Minibinder substitutions against a Rhodobacterales head-tail adaptor

Target, a head-tail adaptor from Rhodobacterales (possibly a single domain of it): MTPAPVLNRKLVLESPERVPDGSGGWTRTWAELGQLWAEVKSGSGGERADEFLTVSSVPYRITVRAAPPGAMSRPKPEQRFREGSRIYRILAVAERDALGRYLTCYAREEVSA

Starting binder, a 63-residue minibinder: PGPAERVYLKPLLERIEQKFLRALEKIMAARRRGASDGEVRRLERRLAELIAQFDAVWDRLEQ

Backbone model:
């Protein structure tokens, strides 16, 4: 029996949108889809601020309750989570458990600055 | 796991992490090229294998 995740961090799920720039081109904005409680775990043991110049993305496993397929609140690749100024780009999403109650989002943190 | 096992598992997690990130890049590149469904599915199977390895080591470290 897999222990239930501890969903103790509140994240904002955002989706990229293309918006006309008024000159025949496009710009990307981020639309908020909702807020989710999540378990956020960093890989490799955490904070490596002195590596930020290498554009090292810290890997994360971010676990949320699985919204139904097709629901707007179900995370997808290319979306992102935001936690204040911290950004987690979603690279892959997989079901965590055989019953599909939870999703694990494999993400990289973008360095803010 | 004890301190000695963690010394072994942490570098292993980092190596698997790098492989999984490279596998993900290969899928993104293949989709940009318009690669066949078969090629993309083979790459996705490889990614799934690496994610499972990553998860196993990650879960061991959390024990």
């Amino acid at each position: 029996m897999t222990p239930a995740p501890v969903l103790n961090r509140k994240l904002v799920l955002e989706s990229p949108e293309r918006v006309p720039d008024g000159s025949g081109g496009w710009t990307r904005t981020w639309a908020e889809l909702g807020q989710l409680w999540a378990e956020v775990k960093s890989g490799s043991g955490g904070e490596r601020a002195d590596e930020f110049l290498t554009v090292s993305s810290v890997p994360y496993r971010i676990t949320v309750r699985a919204a139904p397929p097709g629901a707007m609140s179900r995370p997808k690749p290319e979306q992102r989570f935001r936690e204040g100024s911290r950004i987690y780009r979603i690279l892959a999403v997989a079901e965590r458990d055989a019953l599909g109650r939870y999703l694990t989002c494999y993400a990289r943190e973008e360095v803010s600055a | 796991p004890g301190p000695a096992e963690r010394v072994y598992l942490k570098p292993l997690l980092e190596r698997i992490e790098q492989k999984f990130l490279r596998a993900l890049e290969k899928i993104m590149a293949a989709r940009r090229r318009g690669a066949s469904d078969g090629e993309v599915r083979r790459l996705e199977r490889r990614l799934a294998e690496l994610i499972a390895q990553f998860d196993a080591v990650w879960d061991r470290l959390e024990q």

The site lies mostly on the target's strands and adjoining loops. It includes nonpolar surface from P59, L91, A92 and Y106, the charged side chains of K41, R61, E78 and R108, and the small residues S42 and G43. The binder faces it with two helices.

All structures here, and all gains, losses and neutral results, are computed rather than measured. Each candidate is made from the best design so far, called the template, and compared with it. Substitutions are always in the binder.

Candidate 1. I51V shortens a side chain on helix 2. The starting design has no reliable placement on the target, so the contacts of I51 are unknown. For the I51V variant, binding to the target probably improves, and it becomes the template. The binder now takes a defined position, with V51 against target Y106. Valine keeps isoleucine's branched, nonpolar character with one carbon fewer, which may let the helix sit closer to the ring.

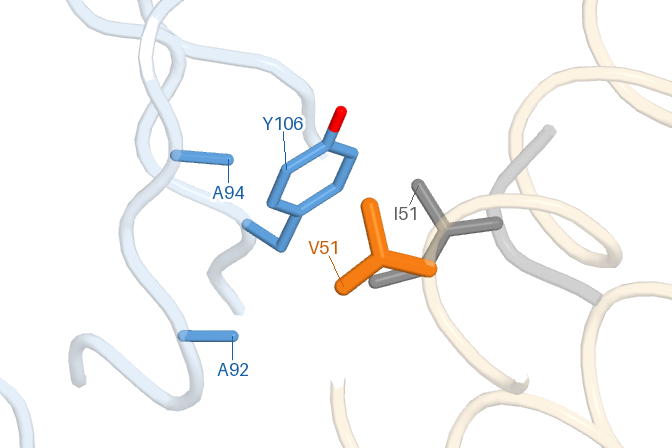
I51V near target A92, A94 and Y106, with the old side chain in gray, the new one in orange and target residues in blue. These views use one predicted model apiece and draw its polar contacts as dashes; the description keeps to bonds found in a majority of the models.

Candidate 2. E17F replaces a helix 1 glutamate that lies against target P59, L91 and R108 and forms a salt bridge with that arginine. In the predictions, E17F appears to boost binding greatly, and it is carried forward. F17 rests on target P59 and L91. Binder F20 gains contact with target A92, while binder L13, L24 and L47 lose touch with target P59, E78 and A92, respectively. Covering a nonpolar patch with a ring instead of a charge is probably worth more than the lost salt bridge.

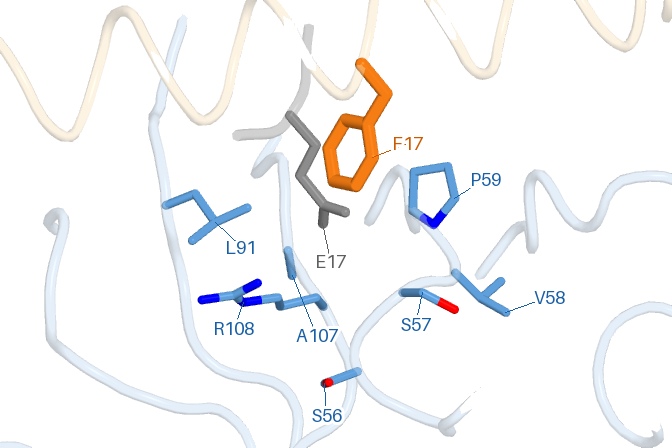
E17F beside target P59, L91, A107 and R108.

Candidate 3. K10R, E14D and F17D all fall on helix 1. In the template, K10 grazes target G45, E14 has no consistent partner, and F17 covers target P59 and L91. The predicted verdict on binding is much worse. The binder no longer settles into a clear position. A short, charged aspartate on the nonpolar patch is the likeliest cause, though the other substitutions may contribute.

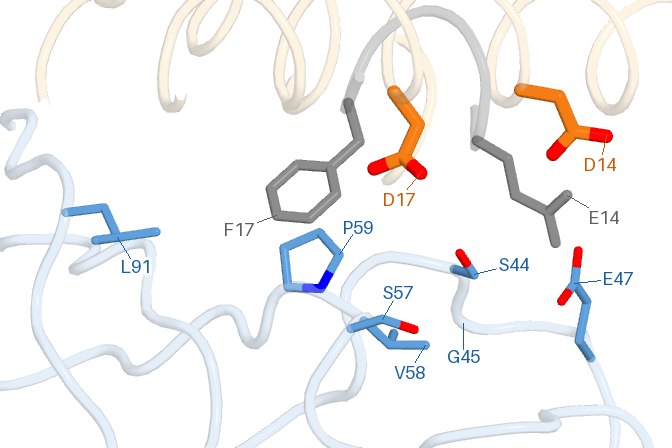
F17D and E14D with target G45, S57, V58, P59 and L91.

Candidate 4. L24I, D55N and W58F span both helices. L24, on helix 1, touches target L91. On helix 2, D55 forms a salt bridge with target R61 and both hydrogen-bonds to and rests against target Y106, while W58 spreads across target K41, S42, G43, P59, Y60 and R61. For this variant, binding probably deteriorates sharply. I24 still touches target L91, and N55 hydrogen-bonds to target R61 and Y106, but the salt bridge is gone and F58 misses target P59 and Y60. These losses plausibly outweigh new contacts from binder L13 and F17, although their shares cannot be separated here.

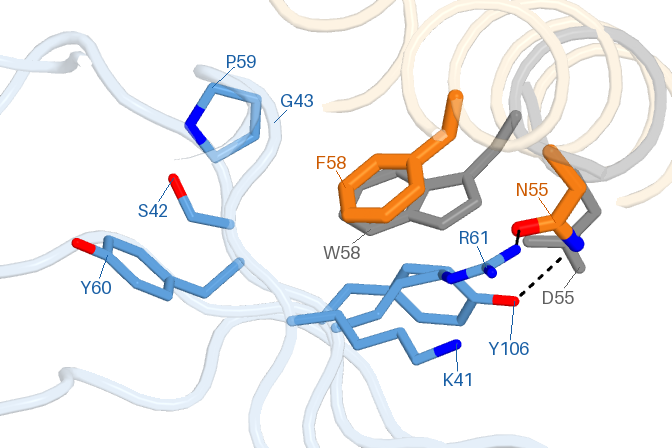
W58F and D55N with target K41, G43, P59, Y60, R61 and Y106.

Candidate 5. M28R changes a helix 1 methionine that only brushes target E78. As modelled, M28R appears to be neutral, and the template keeps methionine. R28 forms a salt bridge with target E78, and binder L21 picks up target R108. An ion pair at the edge of an interface may add little because water already solvates both charges well.

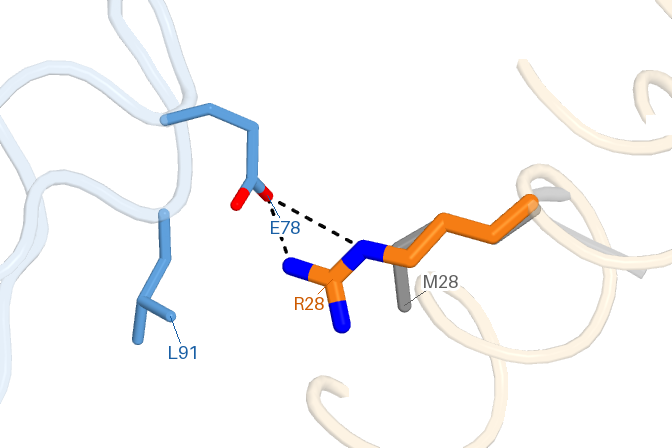
M28R near target E78 and L91.

Candidate 6. W58F, on its own, replaces the tryptophan that spans target K41 to G43 and P59 to R61. The computed verdict for W58F is weaker binding. The smaller ring again loses target P59 and Y60. Elsewhere, binder R6 hydrogen-bonds to the backbone of target G45, and binder L13 and E62 reach target G43 and K41, respectively. These additions apparently cannot replace the broad face of tryptophan. The drop is smaller than in candidate 4, suggesting that L24I, D55N or both add to the cost there.

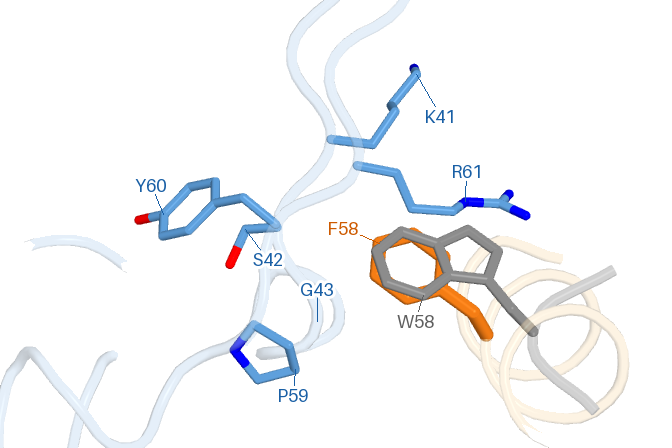
W58F against target K41, S42, G43, P59, Y60 and R61.

Candidate 7. V51F puts an aromatic ring where valine meets target Y106. For the V51F variant, binding is expected to deteriorate greatly. F51 keeps contact with target Y106 and adds target A92, so the contacts alone do not explain the result. Since valine also outperforms isoleucine, a reasonable inference is that extra bulk here keeps helix 2 from seating well.

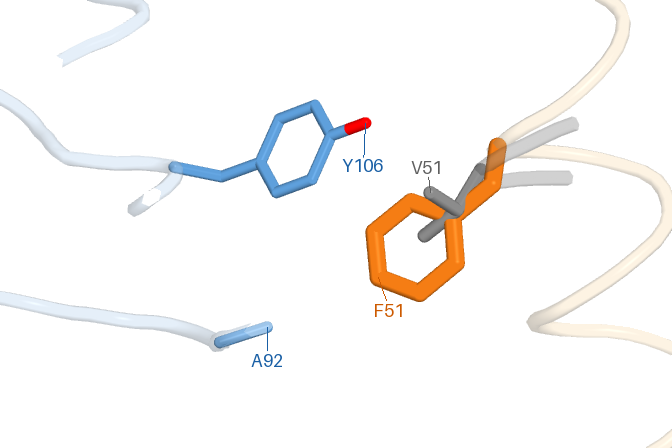
V51F beside target A92 and Y106.

Candidate 8. D55W replaces the aspartate that pairs with target R61 and hydrogen-bonds to target Y106. By the calculations, D55W appears to compromise binding severely. No dependable bound arrangement emerges. Tryptophan has no negative charge to offer the arginine, and it is probably too large for the space the aspartate occupies.

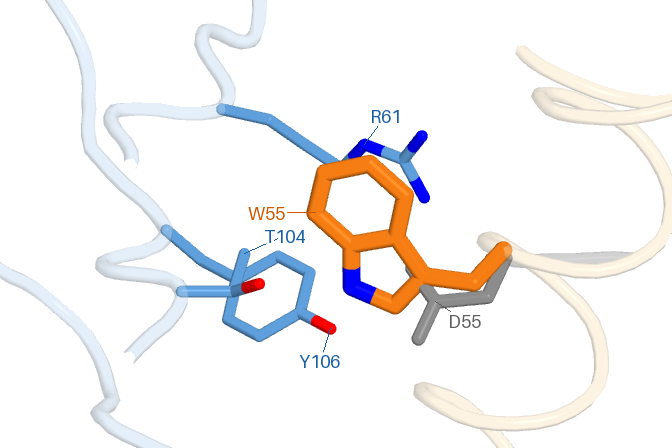
D55W, overlaid on the template's pose, with target R61, T104 and Y106.

Candidate 9. D55I, W58E and D59E alter neighbouring turns of helix 2. D55 and D59 both form salt bridges with target R61, D55 also engages target Y106, and W58 covers the surface around target G43 and P59. The predicted verdict is far weaker binding. The binder cannot be placed with any certainty. D59E preserves its charge, so losing the aspartate at 55 and the ring at 58 seems the more likely explanation, though this candidate isolates neither.

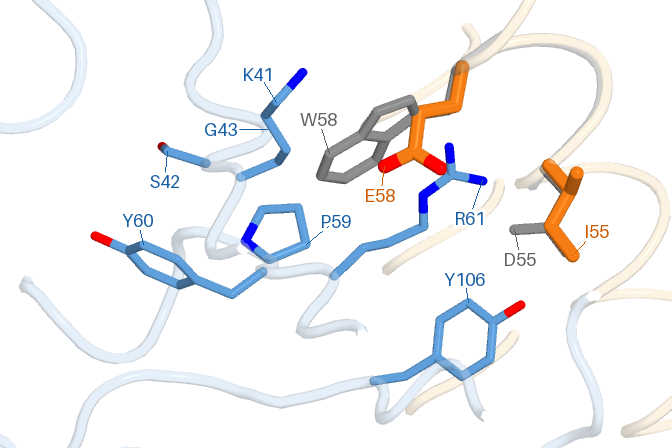
W58E and D55I, overlaid on the template's pose, with target K41, G43, P59, R61 and Y106.

Candidate 10. W58D puts a small acid in place of the tryptophan lying across target K41, R61 and their neighbours. For the W58D variant, binding probably falls steeply. The model finds no convincing position for the binder. Although target K41 and R61 are positively charged, their long side chains also offer surface for a ring to lie on, and that packing seems to matter more here than a complementary charge.

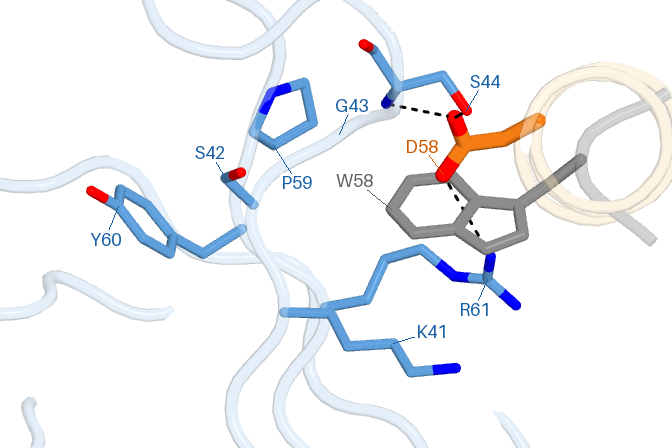
W58D with target K41, S42, G43, S44, P59, Y60 and R61.

Candidate 11. K10L replaces a helix 1 lysine that makes only glancing contact with target G45. In the predictions, K10L appears to leave binding about the same, and it is not carried forward. L10 just reaches target G43, which binder L13 now touches too. Position 10 is probably too peripheral for the choice between a charged and a nonpolar side chain to matter much.

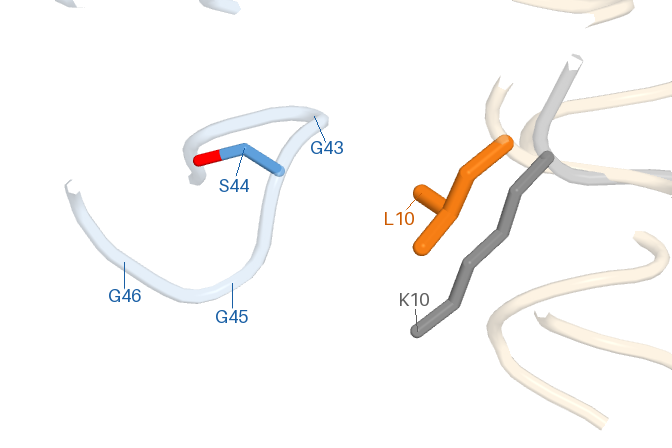
K10L near target G43, S44, G45 and G46.

Candidate 12. L24N, M28R and W58Q introduce polar side chains. L24 sits on target L91, M28 skims target E78, and W58 covers target K41 to G43 and P59 to R61. The computed verdict on binding is much worse. The complex has no well-defined arrangement. M28R is neutral alone, which points toward the loss of nonpolar surface at 58, at 24 or at both.

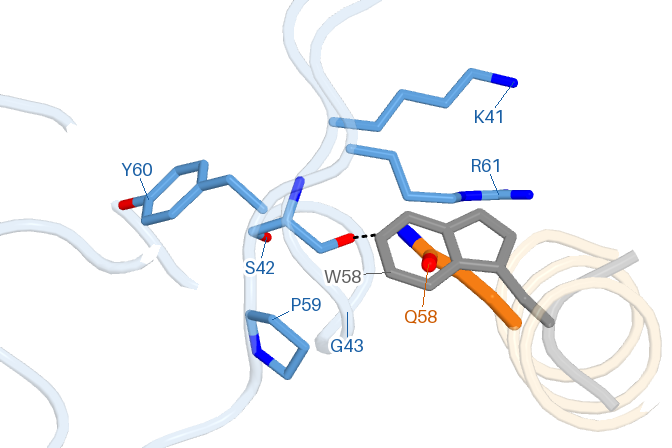
W58Q with target K41, S42, G43, P59, Y60 and R61.

Candidate 13. E14L, F20M and L21I lie along helix 1. E14 has no lasting target contact, F20 rests on target A92 and Y106, and L21 touches target L91. For this variant, binding probably improves, and all three substitutions enter the template. L14 reaches target P59, M20 keeps target Y106 but not A92, and I21 touches target L91 and R108. Binder F17 also gains target A107 and R108, and binder L47 regains target A92. Helix 1 seems to cover the nonpolar surface more fully, but no single substitution can be given the credit.

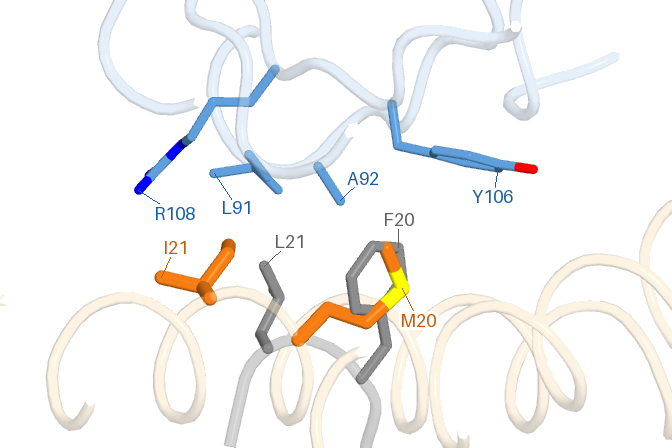
F20M and L21I with target L91, A92, Y106 and R108.

Candidate 14. F17G, L24Y and W58D are made together. In the template, F17 contacts target P59, L91, A107 and R108, L24 meets target L91, and W58 lies over target K41 to G43 and P59 to R61. As modelled, the combination appears to compromise binding heavily. The binder shifts, and its L14 moves from target P59 to V58 while its I21 leaves target L91. G17 scarcely reaches target S57 and P59, and Y24 stays on target L91. D58 hydrogen-bonds to target S44 and forms a salt bridge with target R61. These polar contacts probably cannot make up for removing the rings at 17 and 58, and glycine may also destabilize the helix.

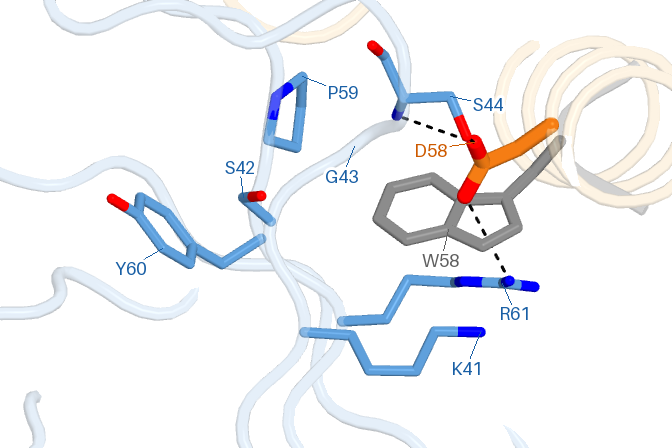
W58D among target K41, G43, S44, P59 and R61.

Candidate 15. K10H, R31K and D55N change two helix 1 residues that have no regular target partner, along with the aspartate that engages target R61 and Y106. The predicted verdict is a large loss of binding. The binder shifts, and H10 and K31 remain without steady contacts. N55 hydrogen-bonds to target R61 and Y106 and still rests on the tyrosine, but forms no salt bridge. Asparagine is nearly the same shape as aspartate, so the missing charge is the leading explanation. This agrees with candidate 4, although neither isolates D55N.

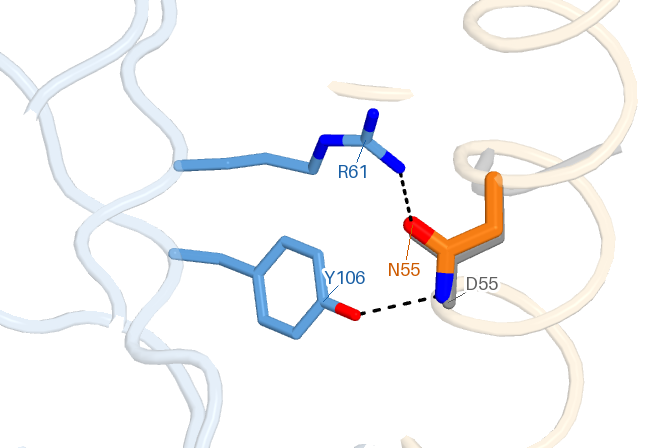
D55N beside target R61 and Y106.

Candidate 16. W58E places glutamate, which reaches farther than aspartate, where tryptophan spans target K41 to G43 and P59 to R61. For the W58E variant, binding is expected to deteriorate greatly. The binder has no trustworthy placement. The longer acid apparently does not replace a broad, flat ring either.

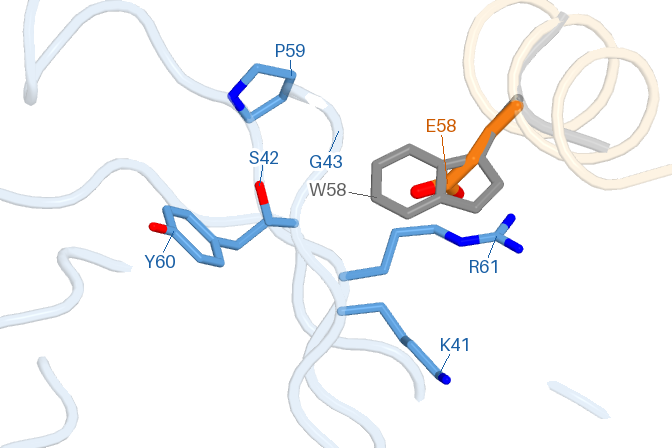
W58E, overlaid on the template's pose, with target K41, S42, G43, P59, Y60 and R61.

Candidate 17. F17Y adds a hydroxyl to the ring that sits among target P59, L91, A107 and R108. By the calculations, F17Y appears to compromise binding, and the template keeps phenylalanine. Y17 retains target P59, L91 and R108 but trades target A107 for V58. The hydroxyl may be hard to accommodate on this largely nonpolar surface, nudging the ring out of place.

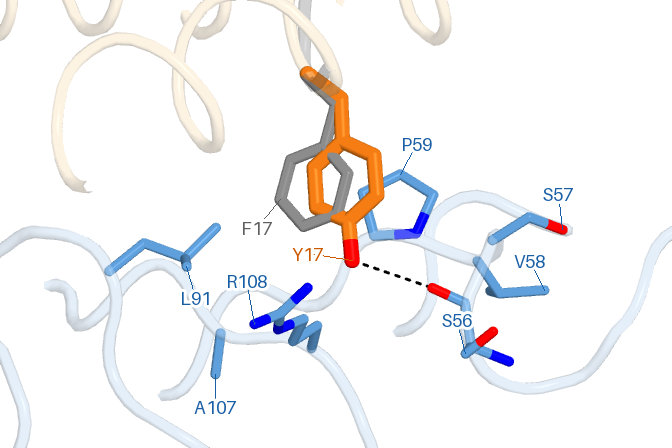
F17Y with target V58, P59, L91, A107 and R108.

The best design overall is candidate 13, which carries E14L, E17F, F20M, L21I and I51V. Its interface is modelled with confidence, and it is predicted to bind far better than the starting design.

Final binder: PGPAERVYLKPLLLRIFQKMIRALEKIMAARRRGASDGEVRRLERRLAELVAQFDAVWDRLEQ

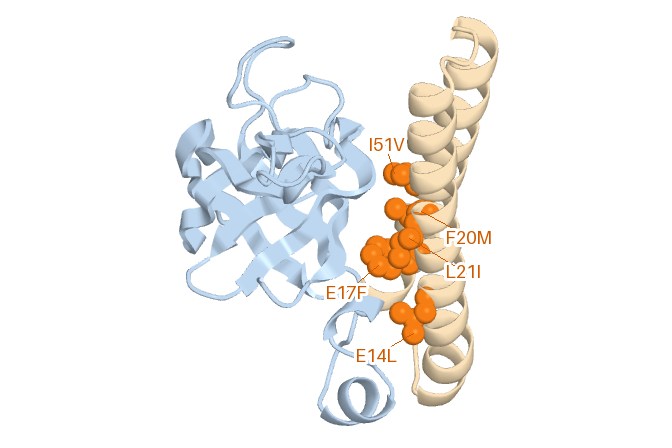
The final complex, with the target in pale blue, the binder in pale orange and side chains that differ from the start as orange spheres.

On helix 1 of the binder, the predictions favor a nonpolar face over target P59 and L91, centred on phenylalanine at 17. Tyrosine there does worse and glutamate far worse, as do combinations containing aspartate or glycine. Binder L14, M20 and I21 are favored as a group, and L24 and M28 extend the face toward target E78.

On helix 2, they favor a small nonpolar valine at 51 against target Y106, an aspartate at 55 that engages target R61 and Y106, and a tryptophan at 58 spanning target K41 to G43 and P59 to R61. Binder L47 and F54 add packing and D59 adds a salt bridge to target R61, though none of these is tested alone.

The predictions argue against bulky rings at 51 or 55, against a smaller or polar residue at 58, and probably against removing the charge at 55. Extra contacts are not enough in themselves: a new salt bridge from position 28 leaves predicted binding about the same, and a phenylalanine at 51 touches more of the target yet fares far worse than valine.